# Nanobody variants against a Microbacterium NTF2 family protein

The starting design is a nanobody that sits against a helix, a loop and neighbouring strands of a nuclear transport factor 2 family protein from Microbacterium. Nothing here is measured: structures and binding effects are all computed.

Target: MDAIGREALTGIHQLERELVVRDFIALLNDRAHAELHPFLAENVVYRPSANKRVWGRPAVTRMIAELHEEFDQWTTHLESVAVCGDTVLTEQRLRLRLPGTSTVEVMGFASFRVAGAQISAWNQIHA

Starting nanobody: EVQLVESGGRLVRTGGSLRLSCAASGRTFSTYYIGWFRQAPGKEREVVAAINSRSNIIWHADFVKGRFTISRDNAKNTVYLQMNSLKPEDTAVYYCAAGKRDRDREKYQYWGQGTQVTVSS

Predicted complex (target, then binder):
Amino acid sequence: MDAIGREALTGIHQLERELVVRDFIALLNDRAHAELHPFLAENVVYRPSANKRVWGRPAVTRMIAELHEEFDQWTTHLESVAVCGDTVLTEQRLRLRLPGTSTVEVMGFASFRVAGAQISAWNQIHA
Amino acid sequence: EVQLVESGGRLVRTGGSLRLSCAASGRTFSTYYIGWFRQAPGKEREVVAAINSRSNIIWHADFVKGRFTISRDNAKNTVYLQMNSLKPEDTAVYYCAAGKRDRDREKYQYWGQGTQVTVSS
């Protein structure tokens, strides 16, 4: 396989990783909790903040459902997406609403490690 | 279920500061989202600030933004409202309220009795 073929295959894999993350975010925005399962690795590690970790697909799925129940709105818009190896980096704008309040817009950043079409690590910070 | 008791309301002059506290009893305080509300005579109750159960998402109404700050200390089962640069129009009874989203879709199920804040000219 020549250098041109290797470069094309690398680009295909990077696009695939980006699409996994974009699809996962779209499902989160739709609150499609049952459809999240195939996107998460069995031993996924989610860091919803710098000092918290949630291990495993069942626990991550449960935490997502709890967050969605707590907020009247939780939607993520991807402003910028970059792929670095097996990691997808995202600049995010989030629209959040607590019950009885109006929507707050916040900035977020997250990295996603993608292995085989599944997210194996998800690190999130909100500003 | 949770019981809420507000404290700290008193008379202050315009431009002053005041810190309200909302002490909660109950084993699951850390699972509730909390709001501060106020009601002036003849007006409807309105939300002033809110904080989620994990203390990382905070909302303040535009009319208090930059002047009031909600915070919570789950170890002490307490939510605070720091009120700075107080104005006469901030005069009201202030309530804290707690909610846990459930099948009945009530947003805030538990309310304190309120604490009076009076801001003099």
């Amino acid at each position: 396989m020549d250098a041109i073929g290797r470069e094309a295959l690398t680009g295909i894999h990077q696009l695939e990783r980006e699409l996994v993350v974009r699809d996962f975010i779209a499902l989160l925005n739709d609150r499609a909790h049952a459809e999240l399962h195939p996107f998460l690795a069995e031993n996924v590690v989610y860091r919803p903040s710098a000092n918290k970790r949630v291990w495993g697909r069942p626990a991550v799925t449960r935490m997502i459902a709890e967050l969605h129940e707590e907020f009247d709105q939780w939607t993520t818009h991807l402003e910028s997406v970059a792929v670095c190896g097996d990691t997808v980096l995202t600049e995010q704008r989030l629209r959040l609403r607590l019950p009885g309040t109006s929507t707050v817009e916040v900035m977020g950043f997250a990295s996603f490690r993608v292995a085989g079409a599944q997210i194996s690590a998800w690190n999130q910070i909100h500003a | 279920e949770v019981q809420l008791v507000e404290s700290g309301g008193r008379l202050v002059r315009t431009g002053g500061s005041l810190r309200l506290s909302c002490a909660a009893s109950g084993r699951t305080f850390s699972t509730y989202y909390i709001g501060w509300f106020r009601q002036a005579p003849g007006k409807e109750r309105e939300v002033v600030a809110a904080i989620n159960s994990r203390s990382n998402i905070i909302w303040h109404a535009d009319f208090v933004k930059g002047r009031f700050t909600i915070s919570r200390d789950n170890a002490k089962n307490t939510v605070y409202l720091q009120m700075n640069s107080l104005k006469p129009e901030d005069t009201a009874v202030y309530y804290c309220a707690a909610g846990k989203r459930d099948r009945d879709r009530e947003k805030y199920q538990y309310w304190g009795q309120g604490t009076q804040v009076t801001v003099s000219s």

Numbering is sequential along each chain, and residues belong to the nanobody unless assigned to the target. In CDR2, N52 and I57 meet target F71, R54 pairs with target E66, and W59 hydrogen-bonds to target S102. Y33 of CDR1 joins K107 and Y108 of CDR3 around target P99, while R101 forms a salt bridge with target D72.

## Round 1: S55→V and R103→H

Neither S55 in CDR2 nor R103 in CDR3 holds a lasting target contact. With both substitutions, predicted affinity rises, and this variant becomes the incumbent, the best design so far. V55 nestles against target L67, F71 and W74, and I57 reaches target H126, while H103 stays free. Covering that hydrophobic patch plausibly helps, though the two effects cannot be separated.

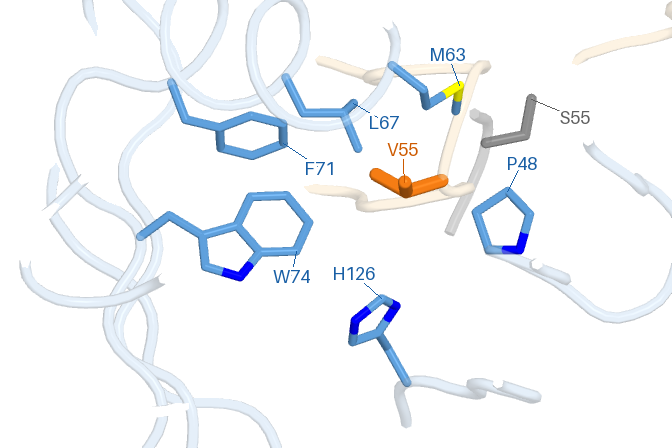
S55→V near target L67, F71 and W74, with the old side chain gray, the new one orange and target residues blue. Throughout, dashed lines are the polar contacts of just the one model drawn; the text goes by what most predictions agree on, which may be fewer bonds.

## Round 2: A50→G and V55→L

In CDR2, A50 grazes target L98 and T101, and V55 occupies the hydrophobic patch. The pair is predicted to bind far worse and is dropped. No reliable pose emerges; leucine may crowd the patch, or glycine may loosen CDR2.

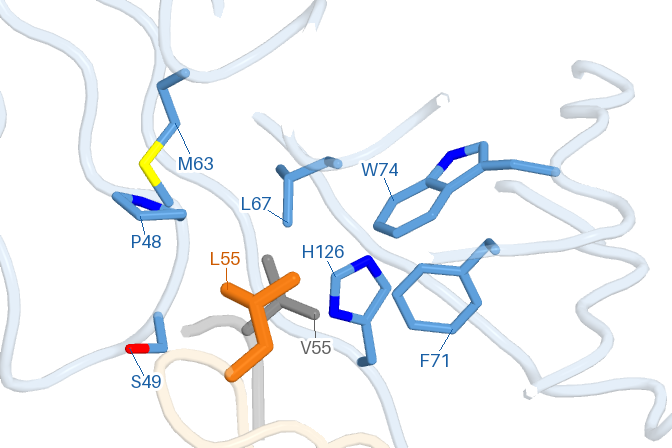
V55→L overlaid on the earlier pose, near target L67, F71 and W74.

## Round 3: I57→Y

I57 lies against target F71, L96 and H126. The predicted effect of tyrosine is strongly negative, so isoleucine stays. The variant cannot be placed with confidence, but the site may need isoleucine's particular size and shape.

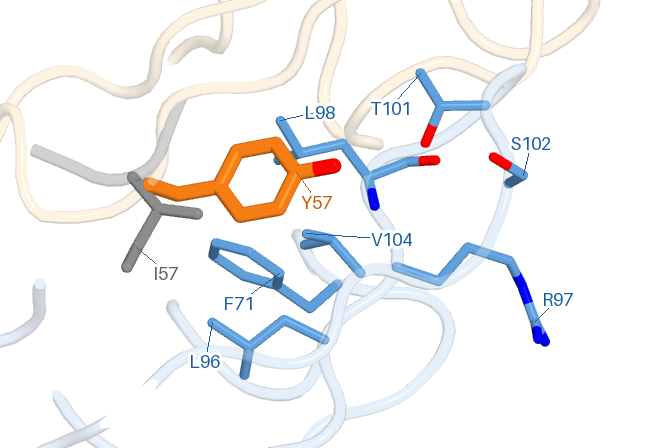
I57→Y overlaid on the earlier pose, near target F71, L96 and L98.

## Round 4: T31→R

T31 in CDR1 just brushes target E70. Arginine is expected to hurt and is not kept. Despite the nearby acid, R31 finds no stable partner, so its charge apparently earns nothing.

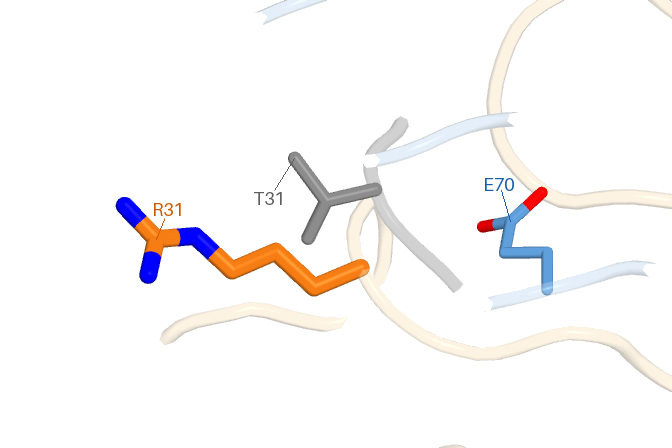
T31→R with target E70.

## Round 5: I57→Q and Y108→S

I57 touches target F71, L96 and H126, while Y108 rests on target P99 and hydrogen-bonds to its backbone. Predicted affinity falls sharply, and the incumbent stands. There is no trustworthy pose, but stripping nonpolar surface from two parts of the interface is a likely cost.

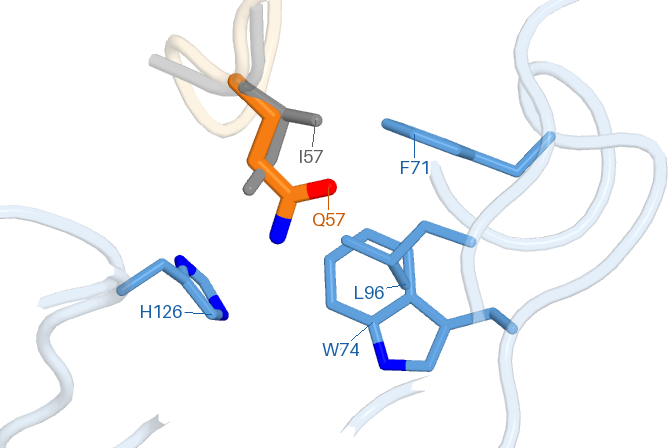
I57→Q overlaid on the earlier pose, near target F71, L96 and H126.

## Round 6: T31→I

Threonine, with its glancing contact to target E70, now gives way to isoleucine. The variant is predicted to bind better and becomes the incumbent. I31 has no persistent contact, but its neighbour Y32 now leans on target E70, suggesting an indirect effect through the shape of CDR1.

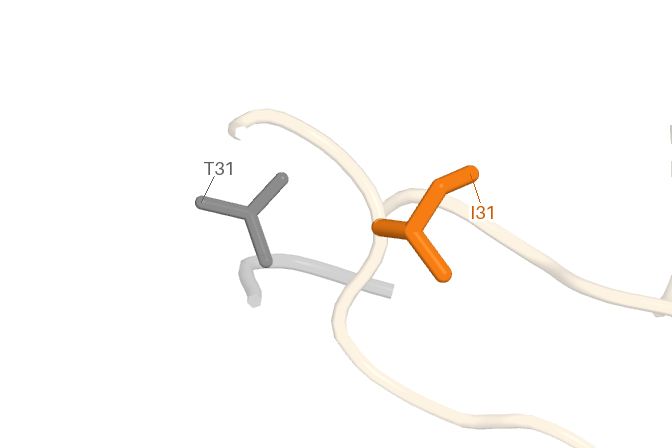
T31→I, with the old binder overlaid on the new pose.

## Round 7: S53→D and K100→R

S53 in CDR2 now only skims target K52, and K100 in CDR3 has no regular partner. Together the substitutions are expected to hurt badly, and both are set aside. The pose is unresolved. Aspartate might be repelled by the acidic target helix, but it is not tested alone.

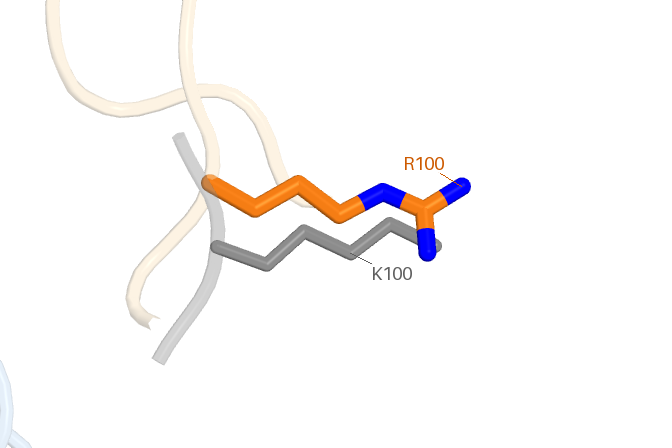
K100→R, with no target residue close enough to draw.

## Round 8: I31→T and K100→R

Neither I31 nor K100 engages the target steadily. The predicted effect is strongly negative, leaving the incumbent in place. No dependable pose results. Undoing the favourable isoleucine probably contributes, but contacts do not explain so large a drop.

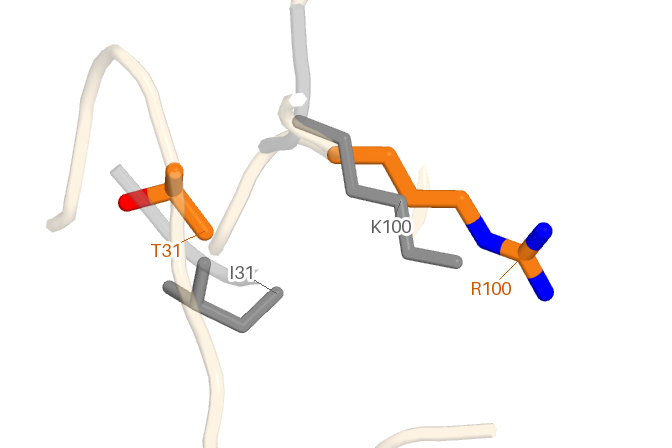
I31→T and K100→R overlaid on the earlier pose.

## Round 9: Y32→R and Y33→M

These CDR1 tyrosines touch target E70 and P99, respectively. Predicted affinity falls, so both are retained. R32 forms a salt bridge with target E70 and M33 still meets target P99, but K107 loses its salt bridge to target D72 and Y108 its hydrogen bond. The new ion pair seems not to repay those losses.

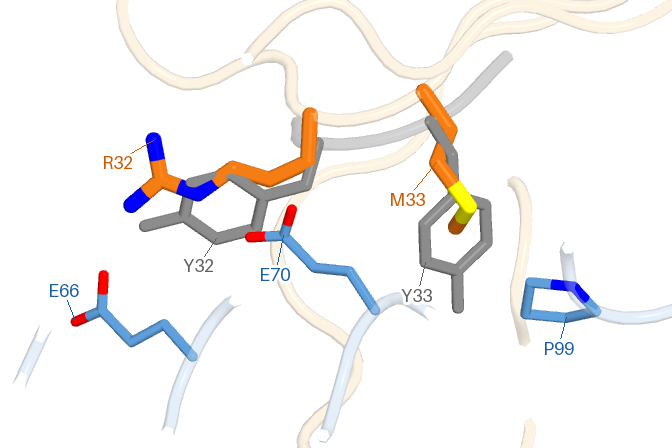
Y32→R and Y33→M with target E66, E70 and P99.

## Round 10: Y32→K and I57→V

Y32 contacts target E70, and I57 spans target F71, L96 and H126. This variant is predicted to bind worse and is discarded. K32 keeps the tyrosine's partner, whereas the shorter V57 no longer reaches target H126. Either the missing ring or the reduced reach could be responsible.

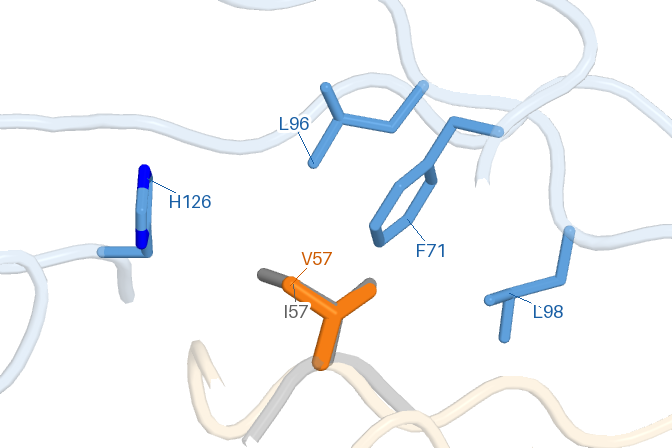
I57→V with target F71, L96, L98 and H126.

## Round 11: Y33→E and W59→V

Y33 sits on target P99, while W59 lies along target T101 and hydrogen-bonds to target S102. Predicted affinity falls steeply, and the incumbent holds. E33 puts a negative charge near target E70. V59 touches target L98, T101 and V104, but its side chain cannot hydrogen-bond. Repulsion and lost bonds probably both count.

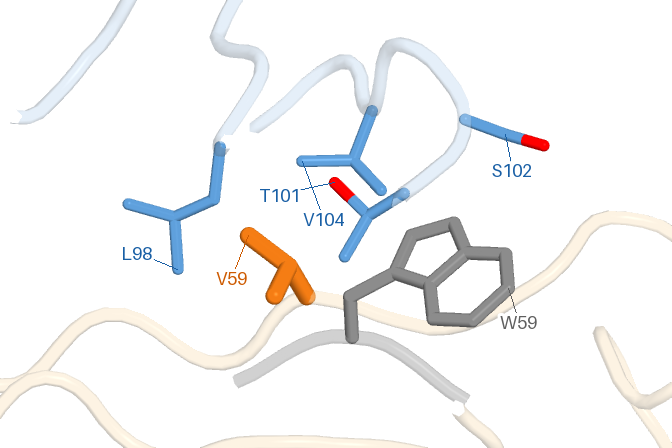
W59→V with target L98, T101, S102 and V104.

## Round 12: Y33→R and K107→R

Both residues flank target P99, and K107 also pairs with target D72. The arginines are expected to hurt greatly and are not carried forward. With no credible pose to inspect, one guess is that two bulky cations suit the proline's surroundings poorly.

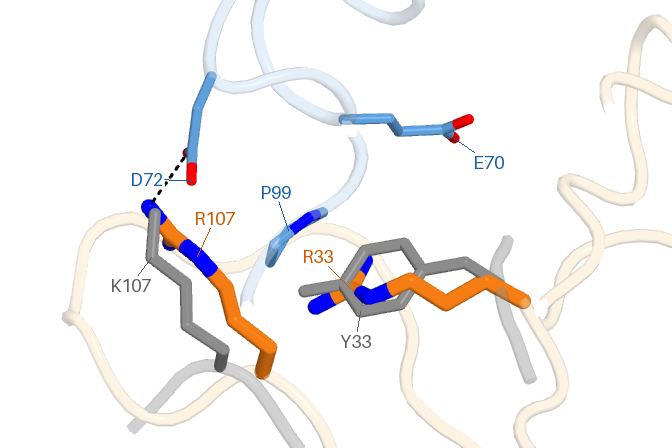
Y33→R and K107→R with target E70, D72 and P99.

## Round 13: R101→G and Y108→V

In the incumbent's CDR3, R101 lies across target E66 and E69, forming a salt bridge with the former, and Y108 holds target P99. The variant is predicted to bind far worse and is dropped. Neither new residue keeps a contact, the pose shifts, and Y33 leaves the proline. One or both of the original side chains probably help orient the nanobody.

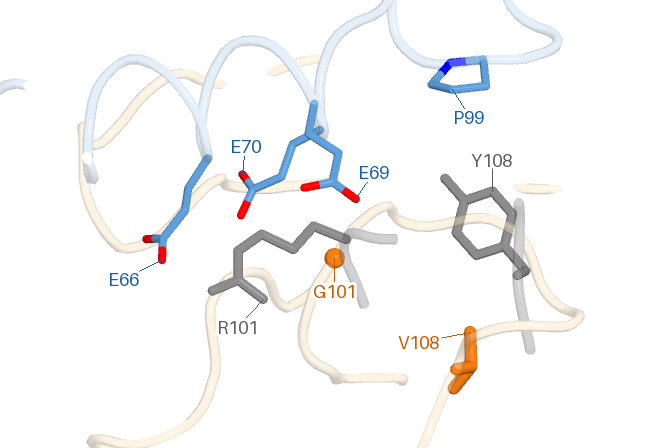
R101→G and Y108→V with target E66, E69, E70 and P99.

## Round 14: K100→R and R105→G

Both CDR3 residues lack a settled target contact. The predicted effect is positive, making this the incumbent. The replacements also stay free, although V55 gains target H126. A change in loop conformation is possible, but the contacts offer no clear explanation. Evidently K100→R, also present in rounds 7 and 8, is tolerated in this combination.

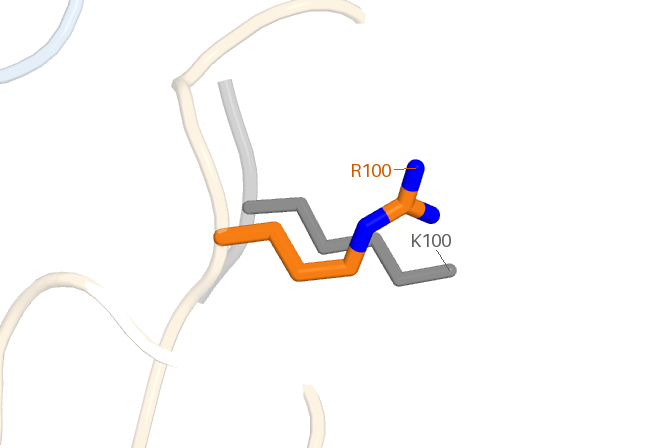
K100→R, with no target residue near enough to show.

## Round 15: R54→I and I58→L

In CDR2, R54 touches target M63 and forms salt bridges with target E66 and E70, despite lying near the positive target K52. I58 only grazes target V104. The substitutions are expected to hurt, and neither is kept. I54 meets target M63 and L67 but cannot pair with the acids, and R101 loses target E66. L58 remains peripheral, so lost charge pairing is the likelier cause.

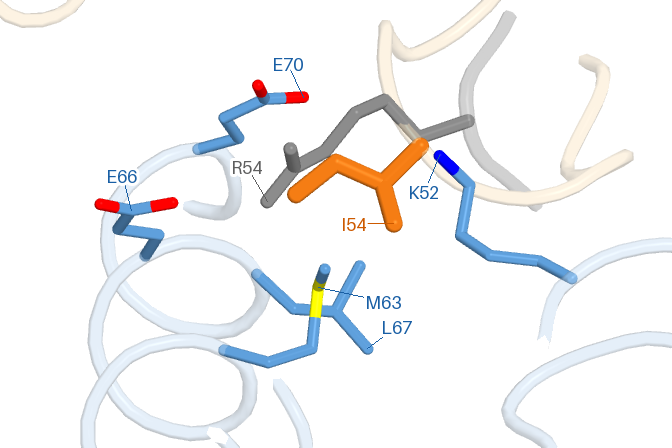
R54→I with target K52, M63, E66, L67 and E70.

## Round 16: N52→F and I57→Y

N52 hydrogen-bonds to target E70 and shares target F71 with I57. Predicted affinity falls a long way, and the incumbent stays. Both rings find many partners, including target F71 and L98, and Y57 hydrogen-bonds to the target loop. However, the pose shifts, and Y32 and Y33 lose target E70 and P99. The added bulk seems to win local contacts by displacing others.

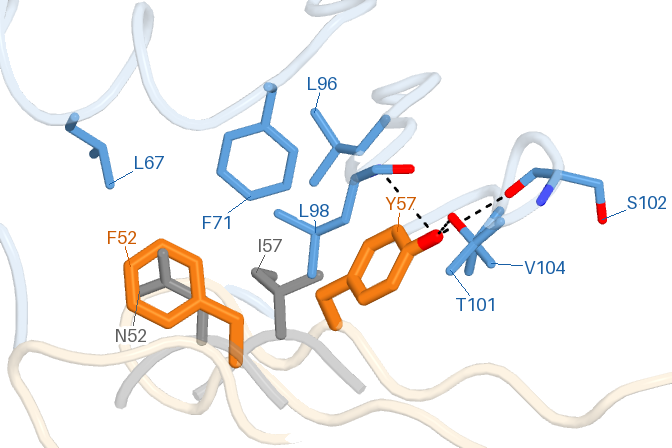
N52→F and I57→Y with target L67, F71, L96 and L98.

## The resulting design

The best of the series is the round 14 variant, carrying T31→I, S55→V, K100→R, R103→H and R105→G. It is predicted to bind far better than the start, with moderate confidence in the modelled interface.

Final nanobody: EVQLVESGGRLVRTGGSLRLSCAASGRTFSIYYIGWFRQAPGKEREVVAAINSRVNIIWHADFVKGRFTISRDNAKNTVYLQMNSLKPEDTAVYYCAAGRRDHDGEKYQYWGQGTQVTVSS

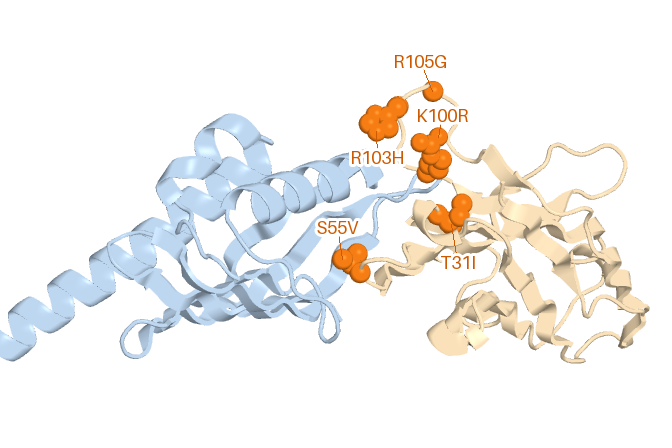
The final complex, with the target pale blue, the binder pale orange and side chains that differ from the start as orange spheres.

## What this target wants

The predictions favor compact, branched hydrophobic residues, V55 and I57, on the patch around target F71, with a small polar N52 alongside. They favor positive charges at R54 and R101 for the helix bearing target E66, E69 and E70, and at K107 for target D72. Along the target loop from P99 to S102 they prefer the aromatics Y33, W59 and Y108, the last two also supplying hydrogen bonds. At the edge, I31 appears to help Y32 settle against the helix.

Variants that enlarge the residues facing the patch, put acids near the acidic helix, or remove the interface aromatics or arginines are all predicted to bind worse. Most of those substitutions come in pairs, so the broad pattern is firmer than the case for any one position.